# Substitutions in a minibinder against a Mesorhizobium SMP-30/gluconolactonase/LRE family protein

The starting design is a 78-residue helical minibinder that rests mainly its second and fourth helices against the target, an SMP-30/gluconolactonase/LRE family protein from Mesorhizobium. All structures and outcomes here are computed predictions, not measurements.

Target sequence: MSSVVVDILKELVFRNRDRRANPVLDGPMRPNSALEECPVLSTAIAEPDDIAVAMDGSVYVTAGRGVHRFNGADFSNPTVVAEFDGPATGIAAHPAGGVAVCVAGQGIALIGGPDEGRMLGIEGQGGLKCPTALVVGPEGDIYVCDGSRDNTPDRWAYDLMQKRRSGRVLRIGAGGQVDVIADGLGYPNGICVALDGSSLIVSEAWTHDLLRLPMGPAGARPRPVPVQQNLPGYPARIVPCGTGYCLAMFALRTQLVDFVLTEDSYRRKMIERIEPAFWIAPALRSEGHYLEPVQGGGLKKHGSLKAWAPPRSYGLVVFLDDELEPESSLHSRVGGTCHGITGVATDGHQVFVASKGNGKIMQVTARLTQ

Starting binder: SDPVERVREIVEAIKESDDDDERQDLIFEIIREFERAEDDDKEEMKPIIKDLLDFLIERADDDSDEIKDFIRLLKVLL

Computed backbone of the complex, before any changes:
Amino acid sequence: MSSVVVDILKELVFRNRDRRANPVLDGPMRPNSALEECPVLSTAIAEPDDIAVAMDGSVYVTAGRGVHRFNGADFSNPTVVAEFDGPATGIAAHPAGGVAVCVAGQGIALIGGPDEGRMLGIEGQGGLKCPTALVVGPEGDIYVCDGSRDNTPDRWAYDLMQKRRSGRVLRIGAGGQVDVIADGLGYPNGICVALDGSSLIVSEAWTHDLLRLPMGPAGARPRPVPVQQNLPGYPARIVPCGTGYCLAMFALRTQLVDFVLTEDSYRRKMIERIEPAFWIAPALRSEGHYLEPVQGGGLKKHGSLKAWAPPRSYGLVVFLDDELEPESSLHSRVGGTCHGITGVATDGHQVFVASKGNGKIMQVTARLTQ
Amino acid sequence: SDPVERVREIVEAIKESDDDDERQDLIFEIIREFERAEDDDKEEMKPIIKDLLDFLIERADDDSDEIKDFIRLLKVLL
């Protein structure tokens, strides 16, 4: 080996120290197969996105452009109760009954309650192109994640690879007033009322973090406060769960994708030259096509997953304590059947998740290792 | 130092390495050198990178997940 190559490798080791600050799956997020062992409640919906449990116990699921309703937690025989001209994405219980639904390009639809059929728009705020998640407060205020002002929800991989940071959190007050309570966000993708009852927790997918925001009108606009950072994946929806929280992760971070994201000229060439299905990018499901980035698998070197050849798709559900620190996690690893976890909901007793990648709705429970 | 010669030396190191983590780091360095290079140097690098690509294609099989991803990384440049 030449002295030039030795010097290159030494320099790469020093450079890689900073990039090796990318999280590994350790501690409470140590890989397992426990998500594969969770009960499957339904496979009736091919690409379930999000779930809500209404006040009357009925369960609503968004998929594609529609909303499906199950009579309860048995998840049998869903009926389509709404269809829209745009994607239906985030969904949340409404305290007055029924659910509120994100509809890309239109607004927030109210279904199954006293305001059935109403569509709440966001006039004066440039439209609602990429609503991803929402929560309804006890006063009827609606807080909405708008993932991007540039891309629709079905183009999330474009938003990532274009390195967009146009995400927002909007408030629709009970009187219909619309405020921007945070902007410049990296694809807000989940939102809940914090356990303290007075703040919001928002996940950001492109920045791999959780933010705390104040509730209420946007009078004084304090900065969002990071409350969890450097997550090992791309966070999706989050709900309060017992004395903590349950967070869905729709994919893992990888050195391969992170390299592409740091090299602007190379990234632009990939976007220009490669079909999106074959980008070096996260995916909700692996298709096994020979042109896909290979889903590297298995343990390597000291039982650690090989970072640069990560699974292209993965299943991950994280249980967090009341300070938003990971306590435990459920995994569907390479070759698993429960990937692309996008939705999470609770009825106060059970927790349900949507595996959008594999077309499953599942019941999950925190796994104790003792 | 000459970026074309740096790329040539990195290619030889990749061919001789038996450590896929080392190979990945070296391939990332090829990509960085190429993207920073002037157009004339890029044109000189392309046949060197294509030689590496051909070397990897010949050695790829079903047990070579890492080699297949190296091939995909390099194809973006060409």
């Amino acid at each position: 080996m030449s002295s030039v190559v030795v010097d290159i490798l030494k320099e790469l080791v020093f450079r890689n120290r900073d990039r090796r600050a990318n999280p590994v799956l350790d501690g409470p997020m140590r890989p397992n197969s426990a998500l594969e062992e969770c009960p499957v409640l339904s496979t009736a919906i091919a690409e379930p996105d999000d779930i809500a449990v209404a006040m009357d116990g009925s369960v609503y699921v968004t998929a594609g452009r529609g909303v499906h309703r199950f009579n309860g937690a048995d998840f049998s025989n869903p009926t389509v109760v709404a269809e829209f001209d745009g994607p239906a994405t985030g969904i949340a219980a409404h305290p007055a009954g029924g659910v509120a639904v994100c509809v890309a390009g239109q607004g927030i639809a109210l279904i199954g309650g006293p305001d059935e059929g109403r569509m709440l728009g966001i006039e004066g705020q440039g439209g609602l192109k990429c609503p991803t998640a929402l929560v309804v407060g006890p006063e009827g205020d609606i807080y909405v994640c708008d993932g991007s002002r540039d891309n629709t929800p079905d183009r999330w991989a474009y938003d990532l690879m274009q390195k967009r940071r146009s995400g927002r959190v909007l408030r629709i007050g009970a009187g219909g007033q619309v405020d921007v309570i945070a902007d410049g966000l990296g694809y807000p993708n989940g939102i809940c009322v914090a356990l303290d009852g007075s703040s919001l927790i928002v996940s950001e997918a492109w920045t791999h973090d959780l933010l705390r925001l104040p509730m209420g009108p946007a009078g004084a606009r304090p900065r969002p406060v990071p409350v969890q950072q450097n997550l090992p994946g791309y966070p999706a929806r989050i709900v309060p769960c017992g004395t903590g929280y349950c967070l869905a992760m729709f994919a893992l971070r990888t050195q391969l994708v992170d390299f592409v994201l740091t090299e602007d000229s190379y990234r632009r060439k990939m976007i220009e030259r490669i079909e999106p299905a074959f980008w070096i990018a996260p995916a909700l499901r692996s298709e096994g096509h020979y042109l896909e980035p290979v889903q590297g698998g298995g343990l390597k070197k000291h039982g650690s997953l090989k970072a640069w050849a990560p699974p292209r798709s993965y299943g991950l559900v994280v249980f967090l304590d009341d300070e938003l620190e990971p306590e435990s996690s459920l995994h569907s690893r390479v070759g698993g059947t429960c990937h692309g976890i996008t939705g999470v909901a609770t009825d106060g007793h059970q927790v349900f998740v949507a595996s959008k990648g594999n077309g499953k709705i599942m019941q999950v429970t925190a796994r104790l290792t003792q | 130092s000459d970026p074309v010669e740096r790329v040539r030396e990195i290619v030889e190191a990749i061919k001789e390495s038996d450590d896929d983590d080392e190979r990945q780091d070296l391939i990332f360095e090829i990509i960085r050198e190429f993207e920073r290079a002037e157009d004339d140097d890029k044109e000189e690098m392309k046949p060197i990178i294509k030689d590496l690509l051909d070397f990897l294609i010949e050695r790829a099989d079903d047990d070579s997940d890492e080699i297949k991803d190296f091939i995909r990384l390099l194809k973006v440049l060409l």

Binder helix 2 runs from the target's N-terminal helix (L9, L12, N16) to a largely hydrophobic patch formed by target L256, F259 and Y266. Helix 4 shares that patch and follows the target loop around P293 and V294, while helix 1 touches target V5 and I8. Every substitution is in the binder.

## E29->Q, I31->R and F70->L

E29 forms a salt bridge with target R15, I31 lies against target F259 and Y266, and F70 meets target W308. These substitutions are predicted to make the binder far inferior to the starting design, which is kept.

No reliable pose emerges. Placing arginine's charge against two aromatic rings may be costly, though its effect is not isolated.

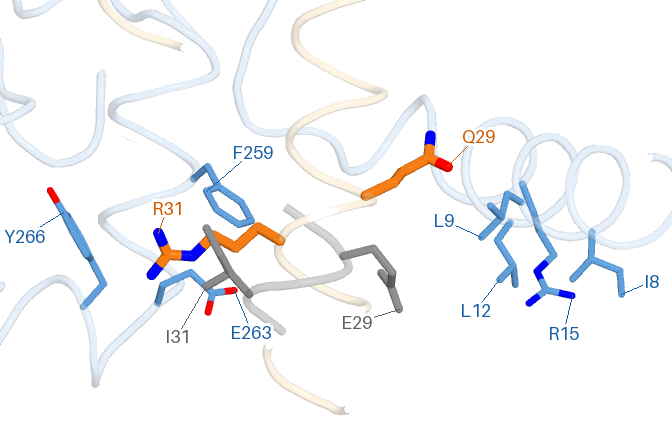
I31->R and E29->Q near target L12, R15, F259 and Y266, with old side chains gray, new ones orange and target residues blue. Here and below, any dashes link polar atoms that lie close in one sampled model; the text goes by what most predictions agree on, which may be fewer bonds.

## D25->Q and E35->M

D25 hydrogen-bonds to target N16 and pairs with target R20. E35 touches target Y266, hydrogen-bonds to S265 and pairs with K269. Carrying both substitutions, the binder forms a stronger predicted interaction and becomes the best design so far.

Q25 now rests on target L12, and M35 lies along target S265, Y266 and K269. Nonpolar packing may be worth more here than the lost salt bridges.

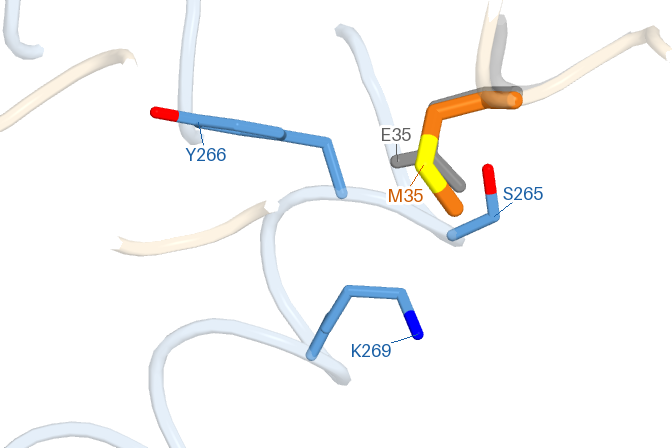
E35->M beside target S265, Y266 and K269.

## E29->Y and R72->H

In the updated binder, E29 touches target I8, and R72 hydrogen-bonds to the backbone of target L291 and E292. In predicted binding, the pair is neither a gain nor a loss, and it is not kept.

Y29 still touches target I8, and H72 retains the loop packing and the bond to target L291, which may explain the tie.

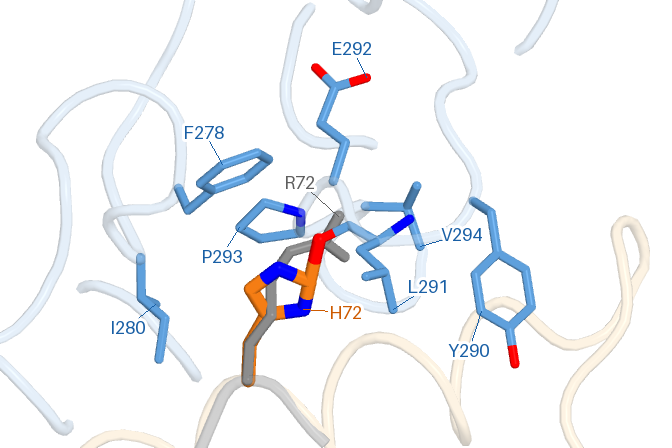
R72->H beside target L291, E292 and P293.

## D21->Y, D65->H and R72->M

D21 hydrogen-bonds to target W308, D65 touches target V294, and R72 bonds to the target loop's backbone. The computed effect on binding is an improvement, and all three substitutions carry forward.

The pose shifts: Y21 meets target N16 and W308, H65 stays on target V294, and M72 rests on target P293. Binder E9 also reaches target S2. Uncharged side chains plausibly cost less to pull out of water at these sites, but no single substitution can take the credit.

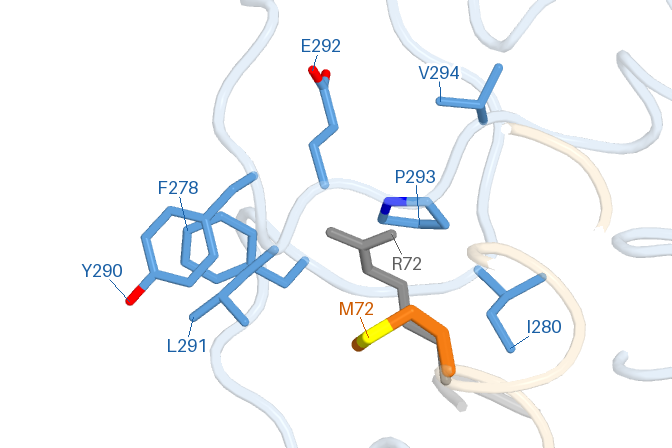
R72->M beside target L291, E292 and P293.

## R6->M, Y21->R and F28->Q

R6 touches target V4, Y21 meets target N16 and W308, and F28 covers target L256 and F259. In the model, these substitutions render the binder far less sticky, so they are dropped.

The binder moves, Q28 loses target L256, and R21 sits near target R17. Reduced hydrophobic packing and repulsion between positive charges could both contribute.

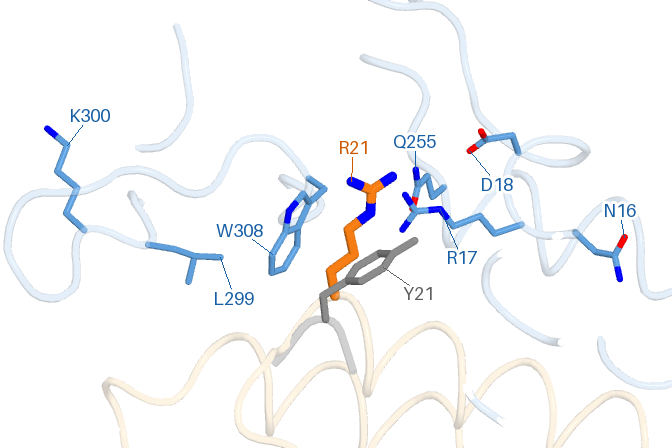
Y21->R near target N16, R17 and W308.

## E9->T, E22->Q and L73->R

E9 hydrogen-bonds to target S2, E22 touches target L9, and L73 nestles against target Y266 and I280. Predicted binding suffers greatly, and the best design so far stands.

The model finds no dependable pose. A likely cause is the charge that R73 brings to a hydrophobic site.

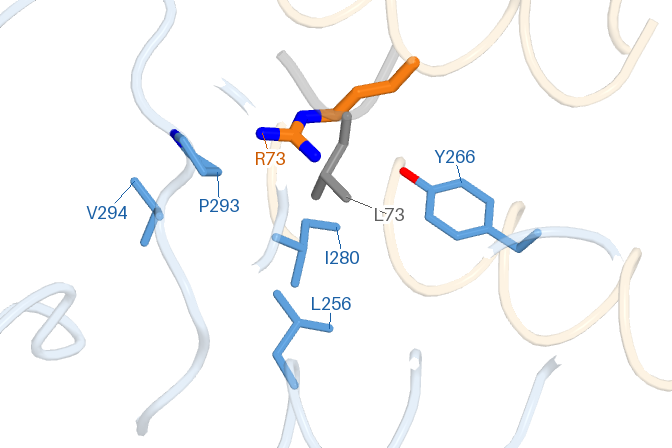
L73->R near target L256, Y266 and I280.

## I10->V and R32->H

I10 only grazes target V5 and I8, while R32 lies on target F259 and pairs with target E263. The substitutions are expected to leave the binder far inferior to the best design so far.

Neither new residue holds a steady contact. Histidine, shorter and mostly neutral, probably cannot replace arginine's reach and charge.

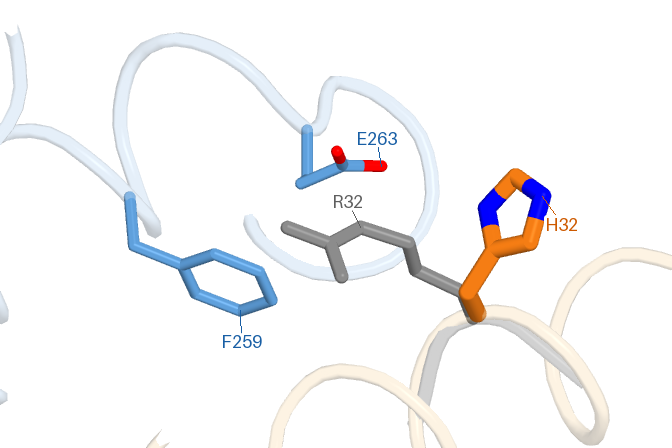
R32->H beside target F259 and E263.

## I31->N and E66->R

I31 contacts target F259 and Y266, whereas E66 has no stable partner on the target. With these substitutions, the modelled interaction is much weaker.

N31 touches the same rings and R66 reaches target A309, while binder L73 shifts its packing from target Y266 to F259. A polar amide probably suits this aromatic surface poorly, even when contact persists.

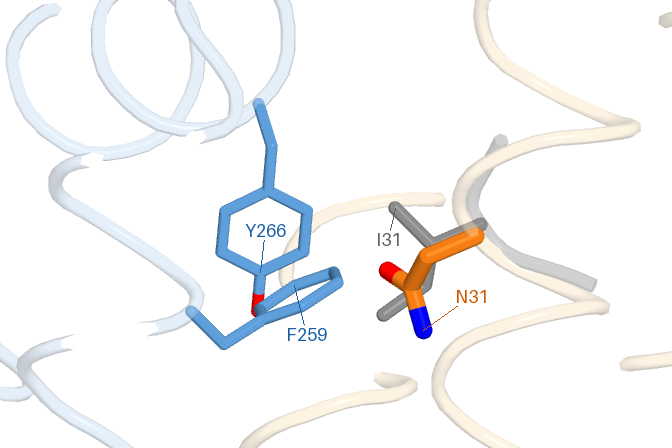
I31->N beside target F259 and Y266.

## E9->W, F28->W and M35->I

E9 bonds to target S2, F28 covers target L256 and F259, and M35 lines target S265, Y266 and K269. For predicted binding, this design is a large step backward.

In a shifted pose, W9 meets target M1, V5 and L9, but W28 loses target F259 and I35 loses target S265 and K269. Shape seems to matter as well as hydrophobicity.

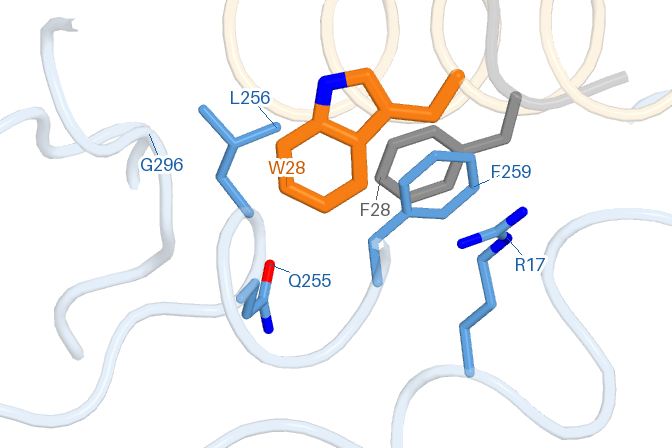
F28->W near target Q255, L256, F259 and G296.

## R23->K and E29->D

R23 makes no lasting target contact, and E29 touches target I8. The predicted effect on binding is neutral, so neither substitution is adopted.

K23 remains unengaged. As the pose shifts, D29 pairs with target R17, but contacts with target S2 and V4 disappear, perhaps cancelling the gain.

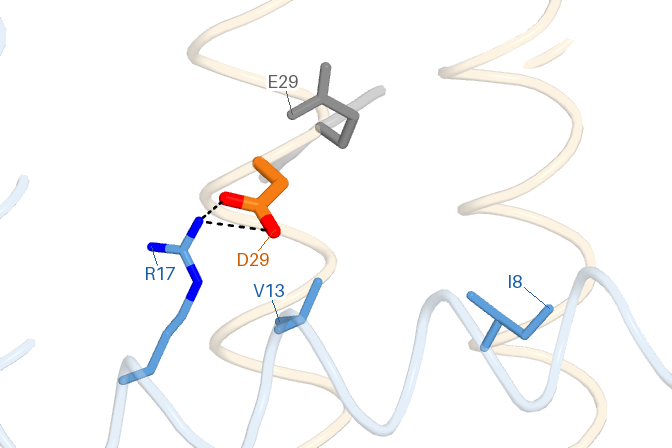
E29->D near target I8, V13 and R17.

## M35->R and L73->Y

Both original residues touch target Y266, with M35 also against target K269 and L73 against target I280. Computed binding suffers badly.

No trustworthy pose is available to explain why. Arginine may repel target K269, and tyrosine may be too bulky for leucine's place.

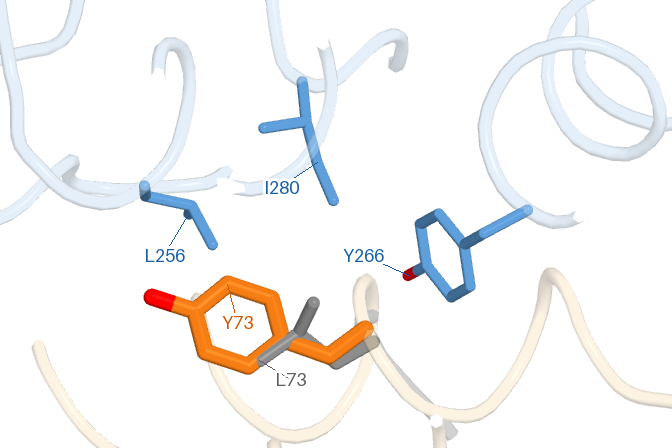
L73->Y near target L256, Y266 and I280.

## E22->G, L26->Q and R32->N

E22 and L26 lean on target L9, L26 also meets target I8, and R32 spans target F259 and E263. The substitutions render the binder far less sticky in the model.

All three positions lose steady contact and the binder shifts, presumably because helix 2 gives up two separate footholds at once.

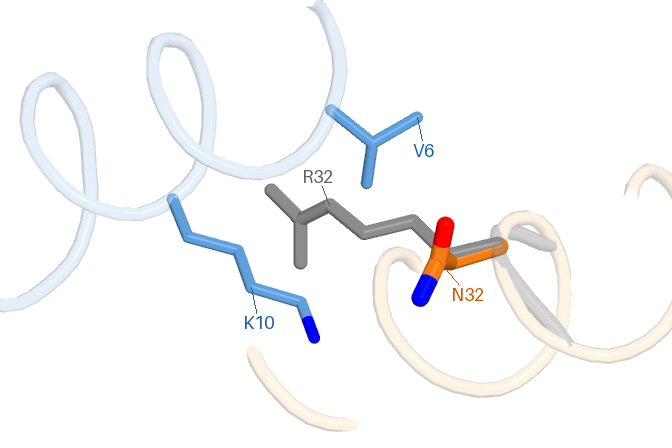
R32->N, with the old binder laid onto the new pose and target V6 and K10 drawn.

## Y21->H and E22->D

Y21 meets target N16 and W308, and E22 touches target L9. The pair leaves predicted binding on par with the best design so far, which is retained.

H21 has no steady contact and D22 merely brushes target L9, suggesting that the tyrosine's packing is dispensable.

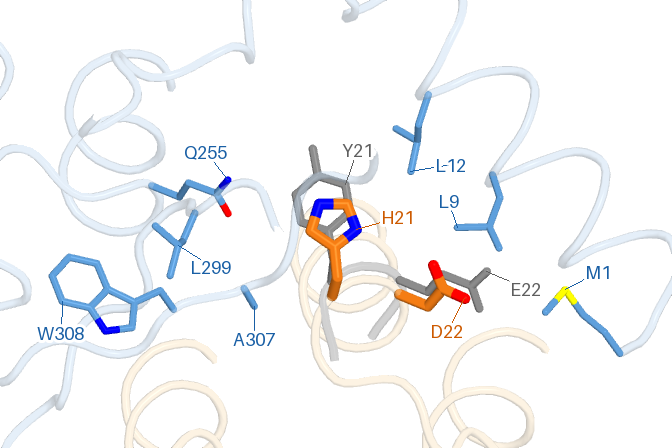
Y21->H and E22->D near target L9, L12 and W308.

## E22->F and I31->F

E22 rests on target L9, and I31 on target F259 and Y266. Carrying both phenylalanines, the binder forms a much weaker predicted interaction.

F22 keeps target L9, but F31 loses target Y266, and binder Q24 loses its hydrogen bond to target Q255. The larger side chain at 31 may disturb how helix 2 sits.

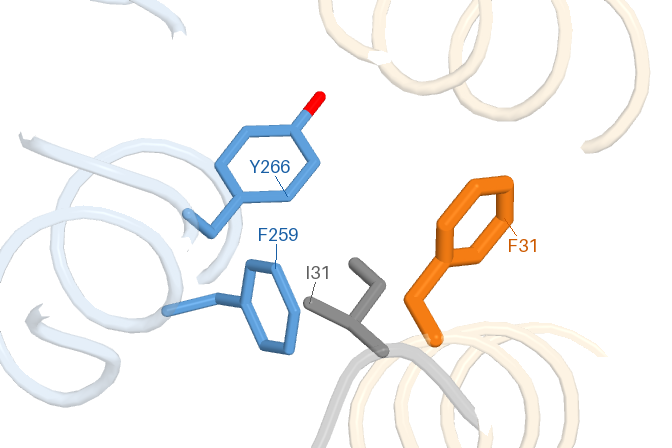
I31->F beside target F259 and Y266.

## Y21->E and V76->G

Y21 contacts target N16 and W308, while V76 sits among target Y266, K269, M270 and I274. The computed effect on binding is a large reduction.

E21 touches target L12, and G76 only skims the surface. Since position 21 tolerates losing its contacts with histidine, glycine is the likelier cause: it removes valine's packing and tends to destabilize helices.

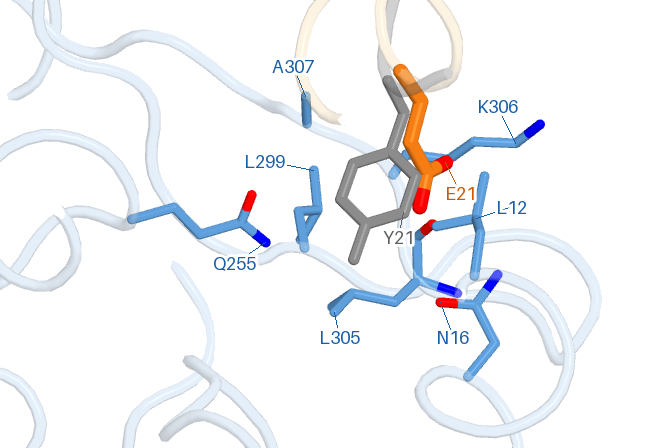
Y21->E near target L12, N16 and K306.

## The final design and what the target favors

The best design overall carries D21->Y, D25->Q, E35->M, D65->H and R72->M. It has a confidently modelled interface and is predicted to bind better than the start.

Final binder: SDPVERVREIVEAIKESDDDYERQQLIFEIIREFMRAEDDDKEEMKPIIKDLLDFLIERADDDSHEIKDFIMLLKVLL

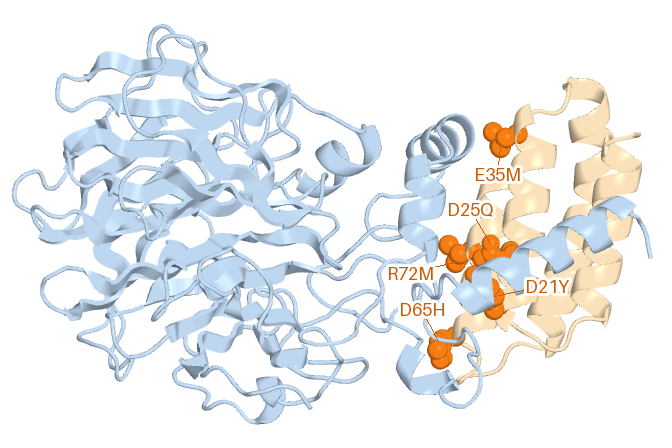
The final complex, with the target pale blue, the binder pale orange and side chains that differ from the start as orange spheres.

The predictions favor closely fitted hydrophobic side chains on binder helices 2 and 4: F28 and I31 over target L256, F259 and Y266, with L73 and V76 also gathered around target Y266. Alongside them, they favor a long, positive side chain at binder position 32 to reach target E263, flexible methionines at 35 and 72, and uncharged residues at 21, 25 and 65. Binder Q24 and D69 supply hydrogen bonds, though neither is varied here.

Because the substitutions come in groups, these individual roles are inferences. Binder positions 21, 22, 23 and 29 tolerate some variation. The predictions argue against charge, polarity or extra bulk at 28, 31 and 73, shorter side chains at 32, isoleucine or arginine at 35, and glycine at 76.